# An antibody Fv against a bacterial DUF2249 protein, mutation by mutation

The starting design was an antibody Fv placed against a bacterial DUF2249 domain-containing protein.

Target: MSEIKKEPIEVPGATVPFFTYKIGETQYYEFDTSKCGPPEPMVNAMAGLKLIDGPDKKLVMINHKKPMGLLAKIEENYQIEEEALPDGRVKLVFGYKPGASEQAKLDDSHCEG

Starting design: VH: DVQLQESGPGLVKPSQSLSLTCTVTGYSITSLSVLNWIRQFPGNKLEWMGYIAMFDEIDYNPSLKSRISITRDTSKNQFFLQLNSVTTEDTATYYCAITSRKNQYWGQGTLVTVSA VL: DIVLTQSPTIMSVSPGEKVTLTCSASSSVEDDYFYWYQQKPGSSPKVWIYSASKLASGVPARFSGSGSGTSYSLTISSMEAEDAASYFCLQQKGGSYTFGGGTKLELK

This is the structural model for those sequences.
Amino acid sequence: MSEIKKEPIEVPGATVPFFTYKIGETQYYEFDTSKCGPPEPMVNAMAGLKLIDGPDKKLVMINHKKPMGLLAKIEENYQIEEEALPDGRVKLVFGYKPGASEQAKLDDSHCEG
Amino acid sequence: DVQLQESGPGLVKPSQSLSLTCTVTGYSITSLSVLNWIRQFPGNKLEWMGYIAMFDEIDYNPSLKSRISITRDTSKNQFFLQLNSVTTEDTATYYCAITSRKNQYWGQGTLVTVSA
Amino acid sequence: DIVLTQSPTIMSVSPGEKVTLTCSASSSVEDDYFYWYQQKPGSSPKVWIYSASKLASGVPARFSGSGSGTSYSLTISSMEAEDAASYFCLQQKGGSYTFGGGTKLELK
């Protein structure tokens, strides 16, 4: 079996490392906030969702818990698949939703100073 | 200047609910910041109780999860703690705190005594 | 749950002496989410060191933080009277906070 090689990628607004890889015709962008405290899971998810500009792209989020606030904000704008991992973490995969993803409001400007 | 002020009853009877308000001035609670409750027991042990954050994302200390509720009212720039079914072991100084990537702001604390 | 243990509970130190406070974790924690707090009587705790080794704003350069995984230390190179306080470690792996029991640092 071959191992998928994940390459680092710079993502504007991200505070954790992002990685990208391709499976078939789909480009994946992945980040892991499972060791982070708030607000890092939301900050990084919002930054990553800006990359999902077509059906050929997906965002993978690994987190310590299901991010109910994020999901409530964006569930109408993206296709969302979730999986409980064996170690208790969650994996979420966000996909493009034609007609809806273009209307997503991803720029919540809450400046911290 | 950012200021946090805890308010609420200083004395609560066992089996009742403890309710506290954190009133925030000089800082908007609708920011990316995390709105926390922490308590300090006699003997100085500190315990994080929980937070409410952006998009009403909530997390609670597992030891309190069955009886704690944290909420906010952005129109009043306040956030709240409710702890149900208190016992004398809940006697502590309660702090509200706002944390962000750069800064931490704490209230002065308010003593809540649980006594018959 | 991760337990943070600080020993001793009280430490008395003469002015000018080097101080080392330790914090042990029951399992590995993340440096980026490891903190030290200082608390003086009648005041709320203040973050003193963040990300295991970074000094908070206004903290004197005589303070330093070190360690990783399960063992962390706060060091004062030369004890001053104003450093007498209680010091708490905190970890926040995976969003949950755990404080150590604290060490009260007294001037001898």

All structures and outcomes here were predicted computationally, not measured, so real binding may differ. Residues are numbered sequentially along each chain, not by an antibody scheme.

CDR-H2 supplied much of the initial contact. VH F55 lay against target M42, M46, G69 and K73, while VH E57 and D59 formed salt bridges with target K65. VH Y51 and, from CDR-H1, VH V34 rested on target P38. The VL loops met target K35, C36 and H64.

## The VL loops and target K65

Step 1 combined VH T30S with VL E30S/Y97F, and predicted binding was essentially unchanged. VL S30 lost the glutamate's packing against target K35, while the other two positions had made little or no contact to begin with. The start remained the working design, which was replaced only when a step improved on it.

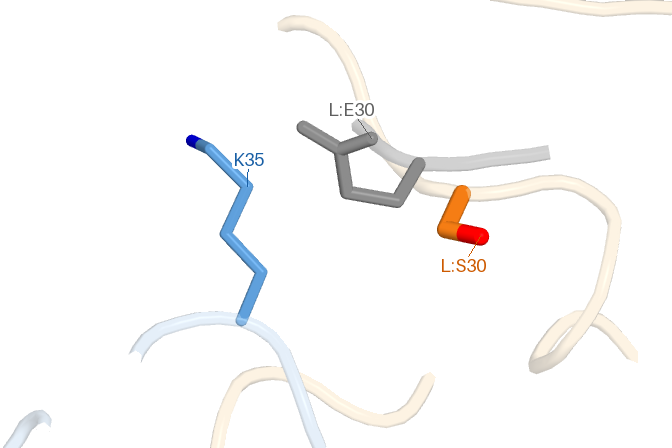
VL E30S beside target K35, with the old side chain in gray, the new one in orange and the target in blue. Each close-up shows one of several predicted models, with close polar atoms joined by dashes; the text follows the consensus of the predictions, so the two can differ.

Step 2, VH K102S with VL Y33V/G94Q, was computed to be unfavorable. Valine gave up the tyrosine's contacts with target K35 and C36, and VL Q94 leaned on target H64 where glycine had made a backbone hydrogen bond. VH position 102 had no lasting contact either way. The loss could not be assigned to one mutation.

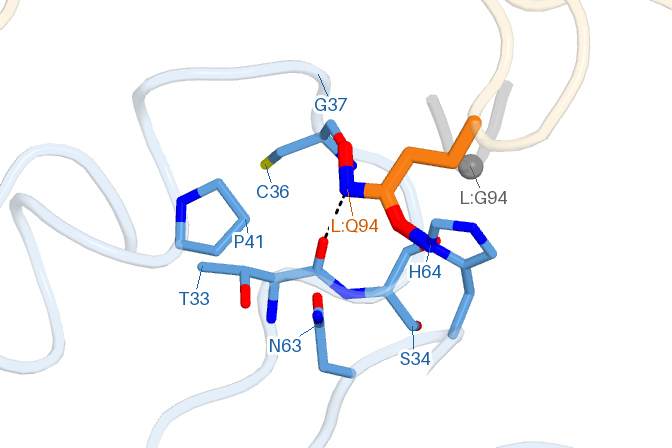
VL G94Q among target residues including S34, C36, G37 and H64.

Step 3 made VH E57D alone, and the modelled interface improved. Glutamate had touched target M42 and P67 and hydrogen-bonded to the backbone of target M68 and G69. Aspartate, one methylene shorter, dropped these contacts but kept the salt bridge to target K65. Meanwhile, VH F55 reached target L70, and VL G94 formed a backbone hydrogen bond with target K35. The shorter acid may have let the loops settle better while preserving the charge pair. This became the working design.

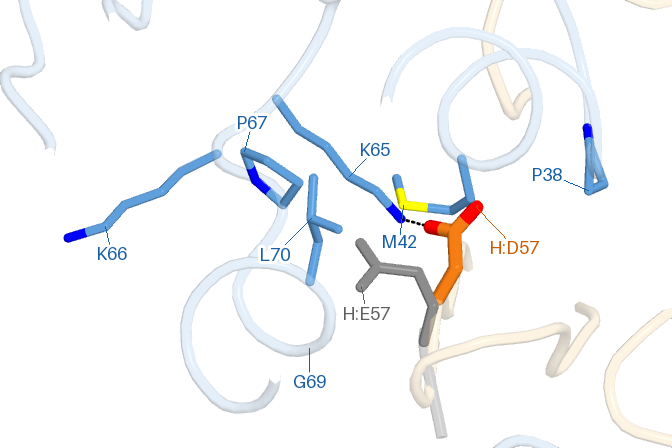
VH E57D with target M42, K65, P67, G69 and L70.

Step 4 tried VL Y97L, which left predicted binding about the same. Tyrosine had only grazed target P38 and leucine made no stable contact, so there was probably little to lose.

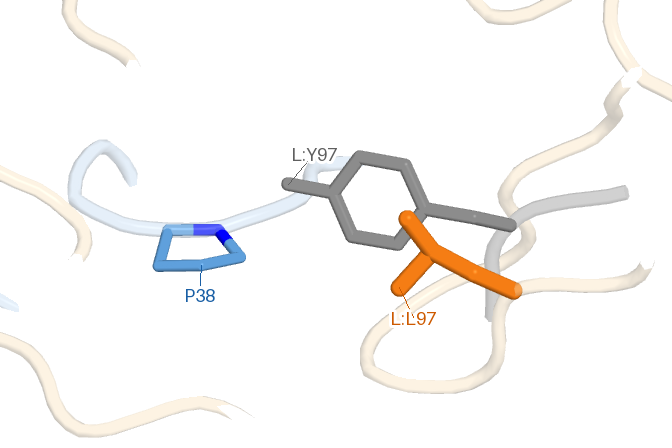
VL Y97L near target P38.

VL Q92I, in step 5, was also computed to be neutral. Glutamine had rested against target G37, whereas isoleucine merely brushed it and target K35, suggesting that this packing contributed little.

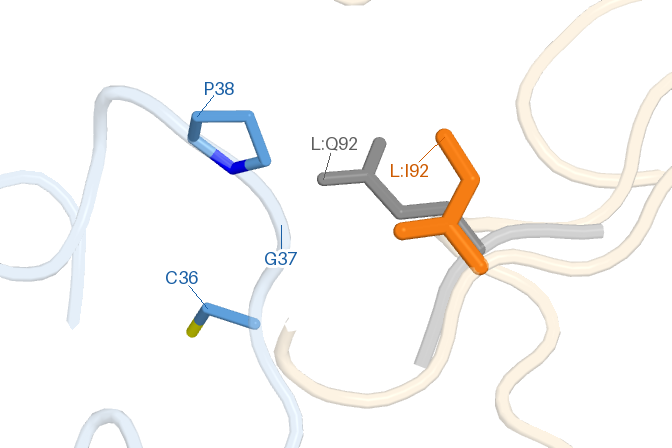
VL Q92I beside target C36, G37 and P38.

## Around the target's M42 helix

In step 6, VH M54V reduced predicted binding. Both side chains touched target M42, but the neighboring VH F55 lost target L70, and a new contact between VH L32 and target D108 did not compensate. Long, flexible methionine may fit this surface better than short, branched valine.

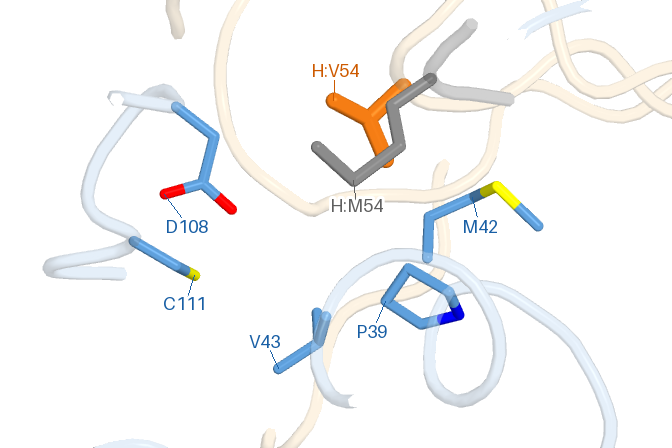
VH M54V with target P39, M42, V43, D108 and C111.

Step 7 joined VH T30L/F55Q to VL Q92S, and the modelled interface deteriorated sharply. No reliable binding arrangement emerged, so the new contacts were unknown. VH F55 had covered target M42, M46, G69, L70 and K73, a largely nonpolar patch poorly suited to glutamine. That made it the likeliest cause, since VH T30 had no lasting contact and VL Q92 had tolerated isoleucine, but the mutation was never isolated.

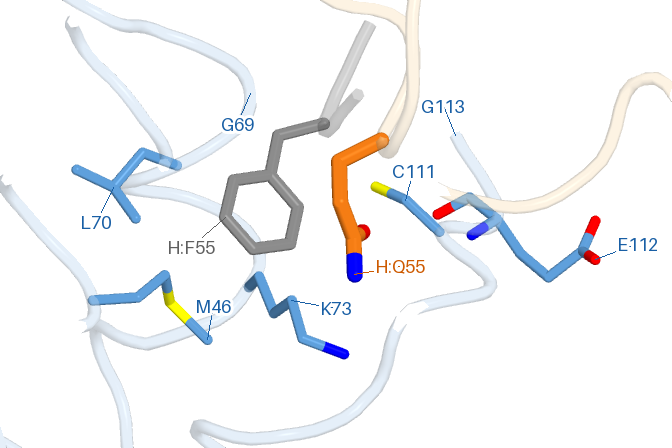
VH F55Q laid onto the earlier design's pose, near target M46, G69, L70 and K73.

Step 8, VH I58K with VL E30S/K93S, was expected to hurt binding. VH position 58 lost its backbone hydrogen bond to target K65, and VL position 30 lost its packing and salt bridge with target K35. VL position 93 only skimmed target K35 before and after. Placing a lysine near target K65 may have caused repulsion, though the mutations' effects could not be separated.

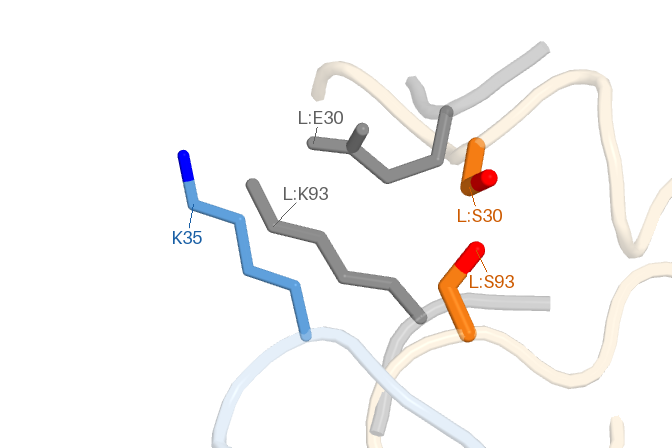
VL E30S/K93S beside target K35.

For step 9, VH L32I/I58M with VL Y33T, predicted binding held level. VH M58 kept the backbone bond to target K65, while VH I32 traded contact with target S109 for glancing ones with target P39 and V43. VL T33 lost the tyrosine's packing on target C36 and E40, possibly offset by new bonds from VH F55 and R72 to target D108.

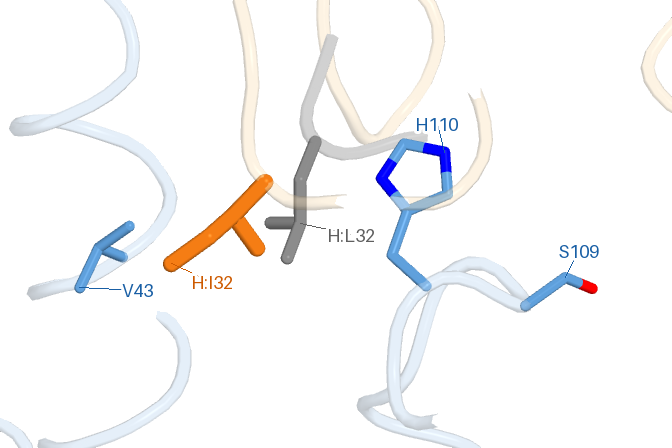
VH L32I with target V43, S109 and H110.

## Target P38, K65 and the C-terminal tail

Step 10 introduced VH V34I, computed to be strongly unfavorable. Valine had sat against target P38, and with isoleucine the Fv could no longer be placed with confidence. So large an effect from one extra carbon suggested a tight fit around the proline.

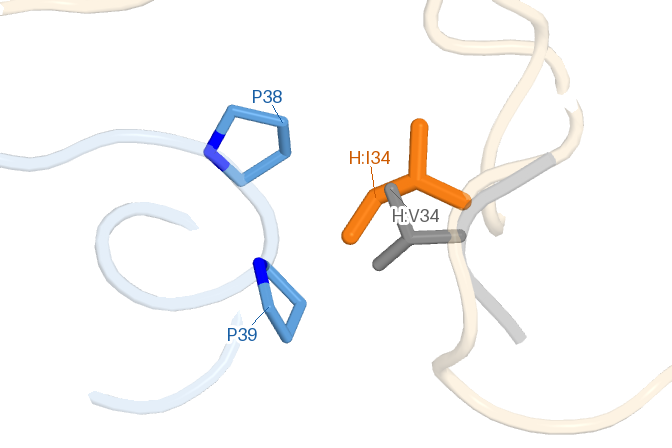
VH V34I near target P38 and P39.

With VH D57Y in step 11, predicted binding fell steeply. Tyrosine lay against target M42 but could not replace the salt bridge to target K65, and the Fv shifted. Together with step 3, this suggested that the position needed a negative charge, preferably on a short side chain.

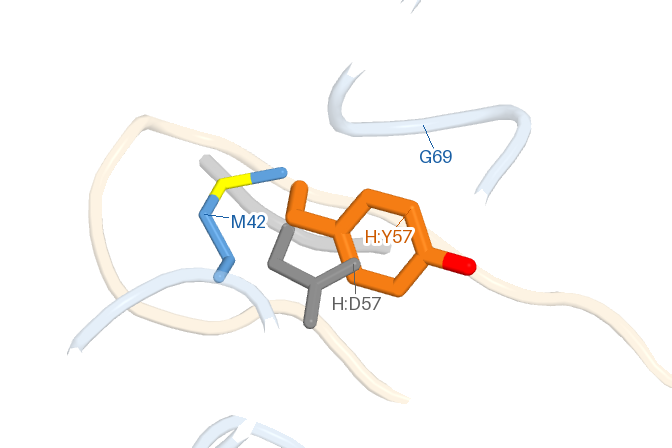
VH D57Y near target M42 and G69, with the old binder laid onto the new pose.

Step 12 paired VH S31F with VL Y33I/G94R and made no appreciable difference to predicted binding. VH F31 reached target D108 and C111. VL R94 exchanged glycine's bond with target K35 for one to the backbone of target S34, and touched target C36 and H64. However, VL I33 lost the tyrosine's contacts, and the salt bridges from VH D59 and VL E30 disappeared. Gains and losses may have cancelled.

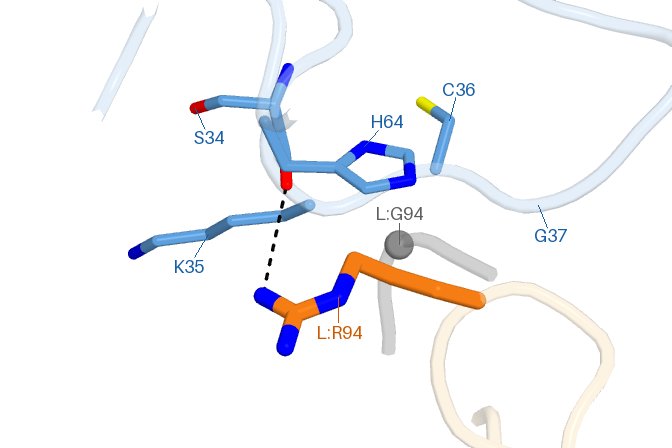
VL G94R with target S34, K35, C36, G37 and H64.

Step 13, VH S31D, was expected neither to help nor to hurt. Serine had been at the edge of contact with target D108 and H110, and aspartate found no steady partner.

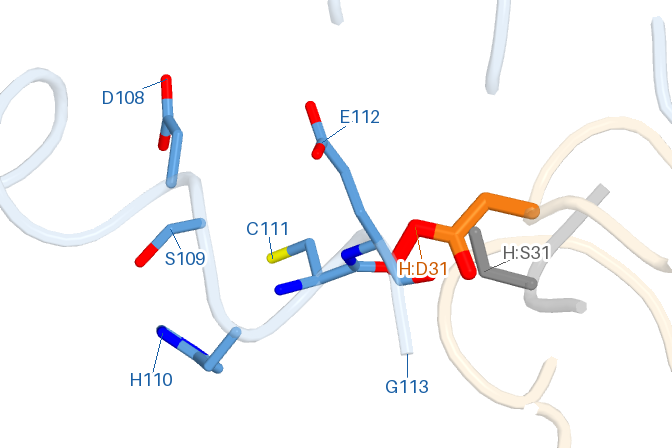
VH S31D beside the target stretch from D108 to G113.

VH Y51M, in step 14, greatly reduced predicted binding. Methionine still touched target P38, so the contacts did not explain the drop. Aromatic rings often stack well against proline, which a flexible chain may have failed to reproduce.

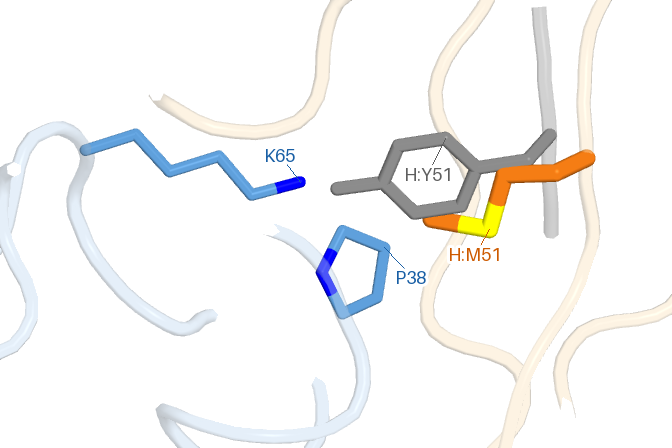
VH Y51M with target P38 and K65.

Step 15 tested VH S31I, and predicted binding was roughly unchanged. Isoleucine replaced serine's faint contacts with packing against target S109 and C111. As with phenylalanine there, added contact with the tail brought no evident benefit.

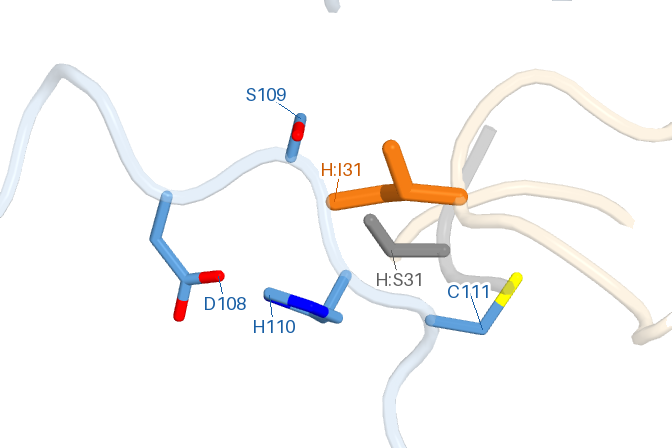
VH S31I beside target D108, S109, H110 and C111.

## Target H64 and the P38 loop

Step 16 made VL E30S/Q92D/G94A, and predicted binding improved. VL S30 and D92 let go of target K35 and G37, respectively, while VL A94 swapped a backbone bond with target K35 for packing against target H64. Across the interface, VH L32 reached target P39, VH A53 reached target P38, and VH Y51 hydrogen-bonded to target K65 as VH D59 lost its salt bridge. A looser VL grip may have let VH seat better, but no single mutation could be credited. All three entered the working design.

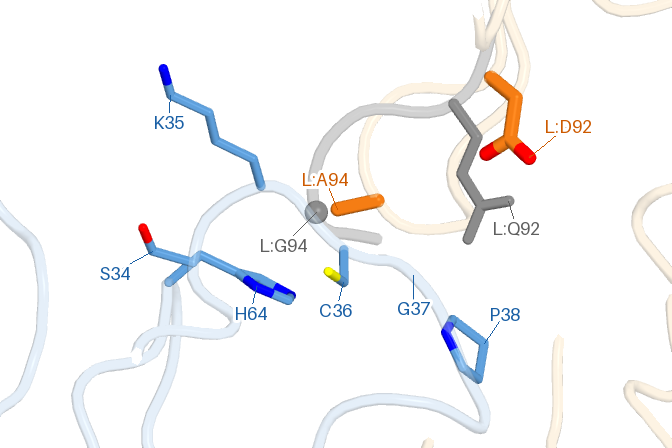
VL Q92D/G94A with target S34 through P38 and H64.

Step 17, VH Y51I/R101K with VL A94I, was computed to be highly unfavorable. VH I51 kept contact with target P38 but lost the hydrogen bond to target K65. VH K101, though still positive, did not retain arginine's salt bridge with target E40. The bulkier VL I94 touched target K35 as well as H64, and the Fv moved. Any of these could have contributed.

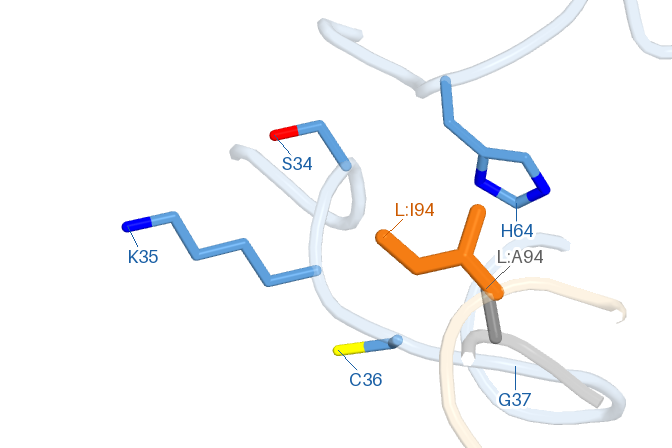
VL A94I with target S34, K35, C36, G37 and H64.

In step 18, VH Y51W made the modelled interface deteriorate badly. Tryptophan stayed on target P38 but lost the bond to target K65. The Fv shifted, and VH L32, A53 and M54 lost contacts with the target's P38 and P39 pair. Aromaticity alone was apparently insufficient, so tyrosine's size and hydroxyl may both have mattered.

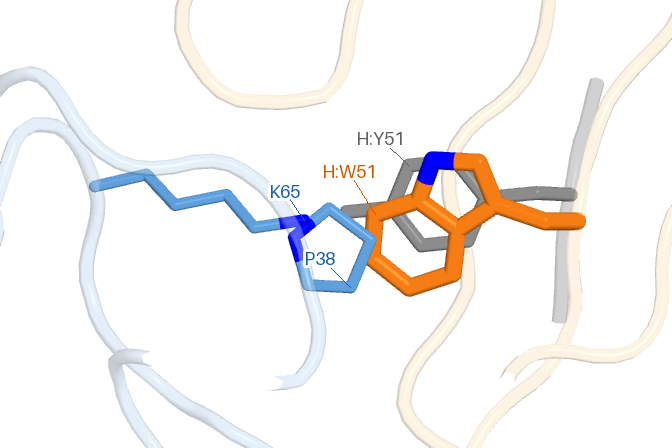
VH Y51W with target P38 and K65.

## What this target wants

The best design came from step 16 and carried VH E57D and VL E30S/Q92D/G94A. Its predicted binding was far better than the start's, although confidence in the modelled interface was moderate.

Final design: VH: DVQLQESGPGLVKPSQSLSLTCTVTGYSITSLSVLNWIRQFPGNKLEWMGYIAMFDDIDYNPSLKSRISITRDTSKNQFFLQLNSVTTEDTATYYCAITSRKNQYWGQGTLVTVSA VL: DIVLTQSPTIMSVSPGEKVTLTCSASSSVSDDYFYWYQQKPGSSPKVWIYSASKLASGVPARFSGSGSGTSYSLTISSMEAEDAASYFCLQDKAGSYTFGGGTKLELK

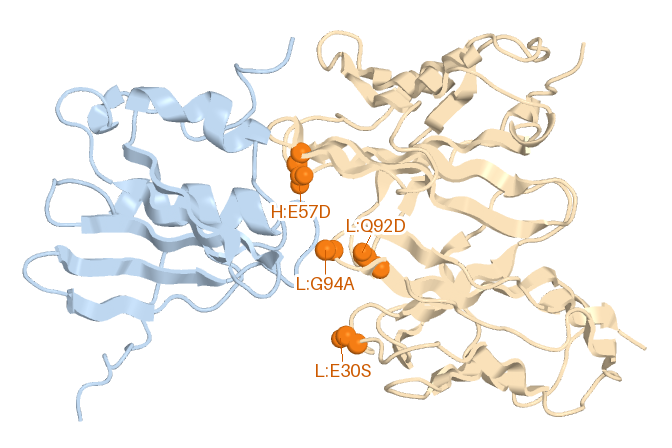
The whole final complex, with the target in pale blue, the binder in pale orange and side chains that differ from the start as orange spheres.

The predictions favored an interface carried by VH. Target P38 was best matched by a compact valine at VH 34 and a tyrosine at VH 51. The patch around target M42, M46 and L70 suited methionine at VH 54 and, on less direct evidence, phenylalanine at VH 55. Target K65 favored a short acid at VH 57, supported by hydrogen bonds from VH Y51 and the backbone of VH 58. VH R101 and R72 added salt bridges to target E40 and D108, though neither was tested alone.

VL needed little direct contact, with a small alanine at VL 94 against target H64 in the best combination. Changes at VH 31 and VL 97 offered no computed gain. The predictions argued against enlarging VH V34, shortening VH M54, replacing VH Y51, removing the charge at VH 57 and, probably, making VH 55 polar.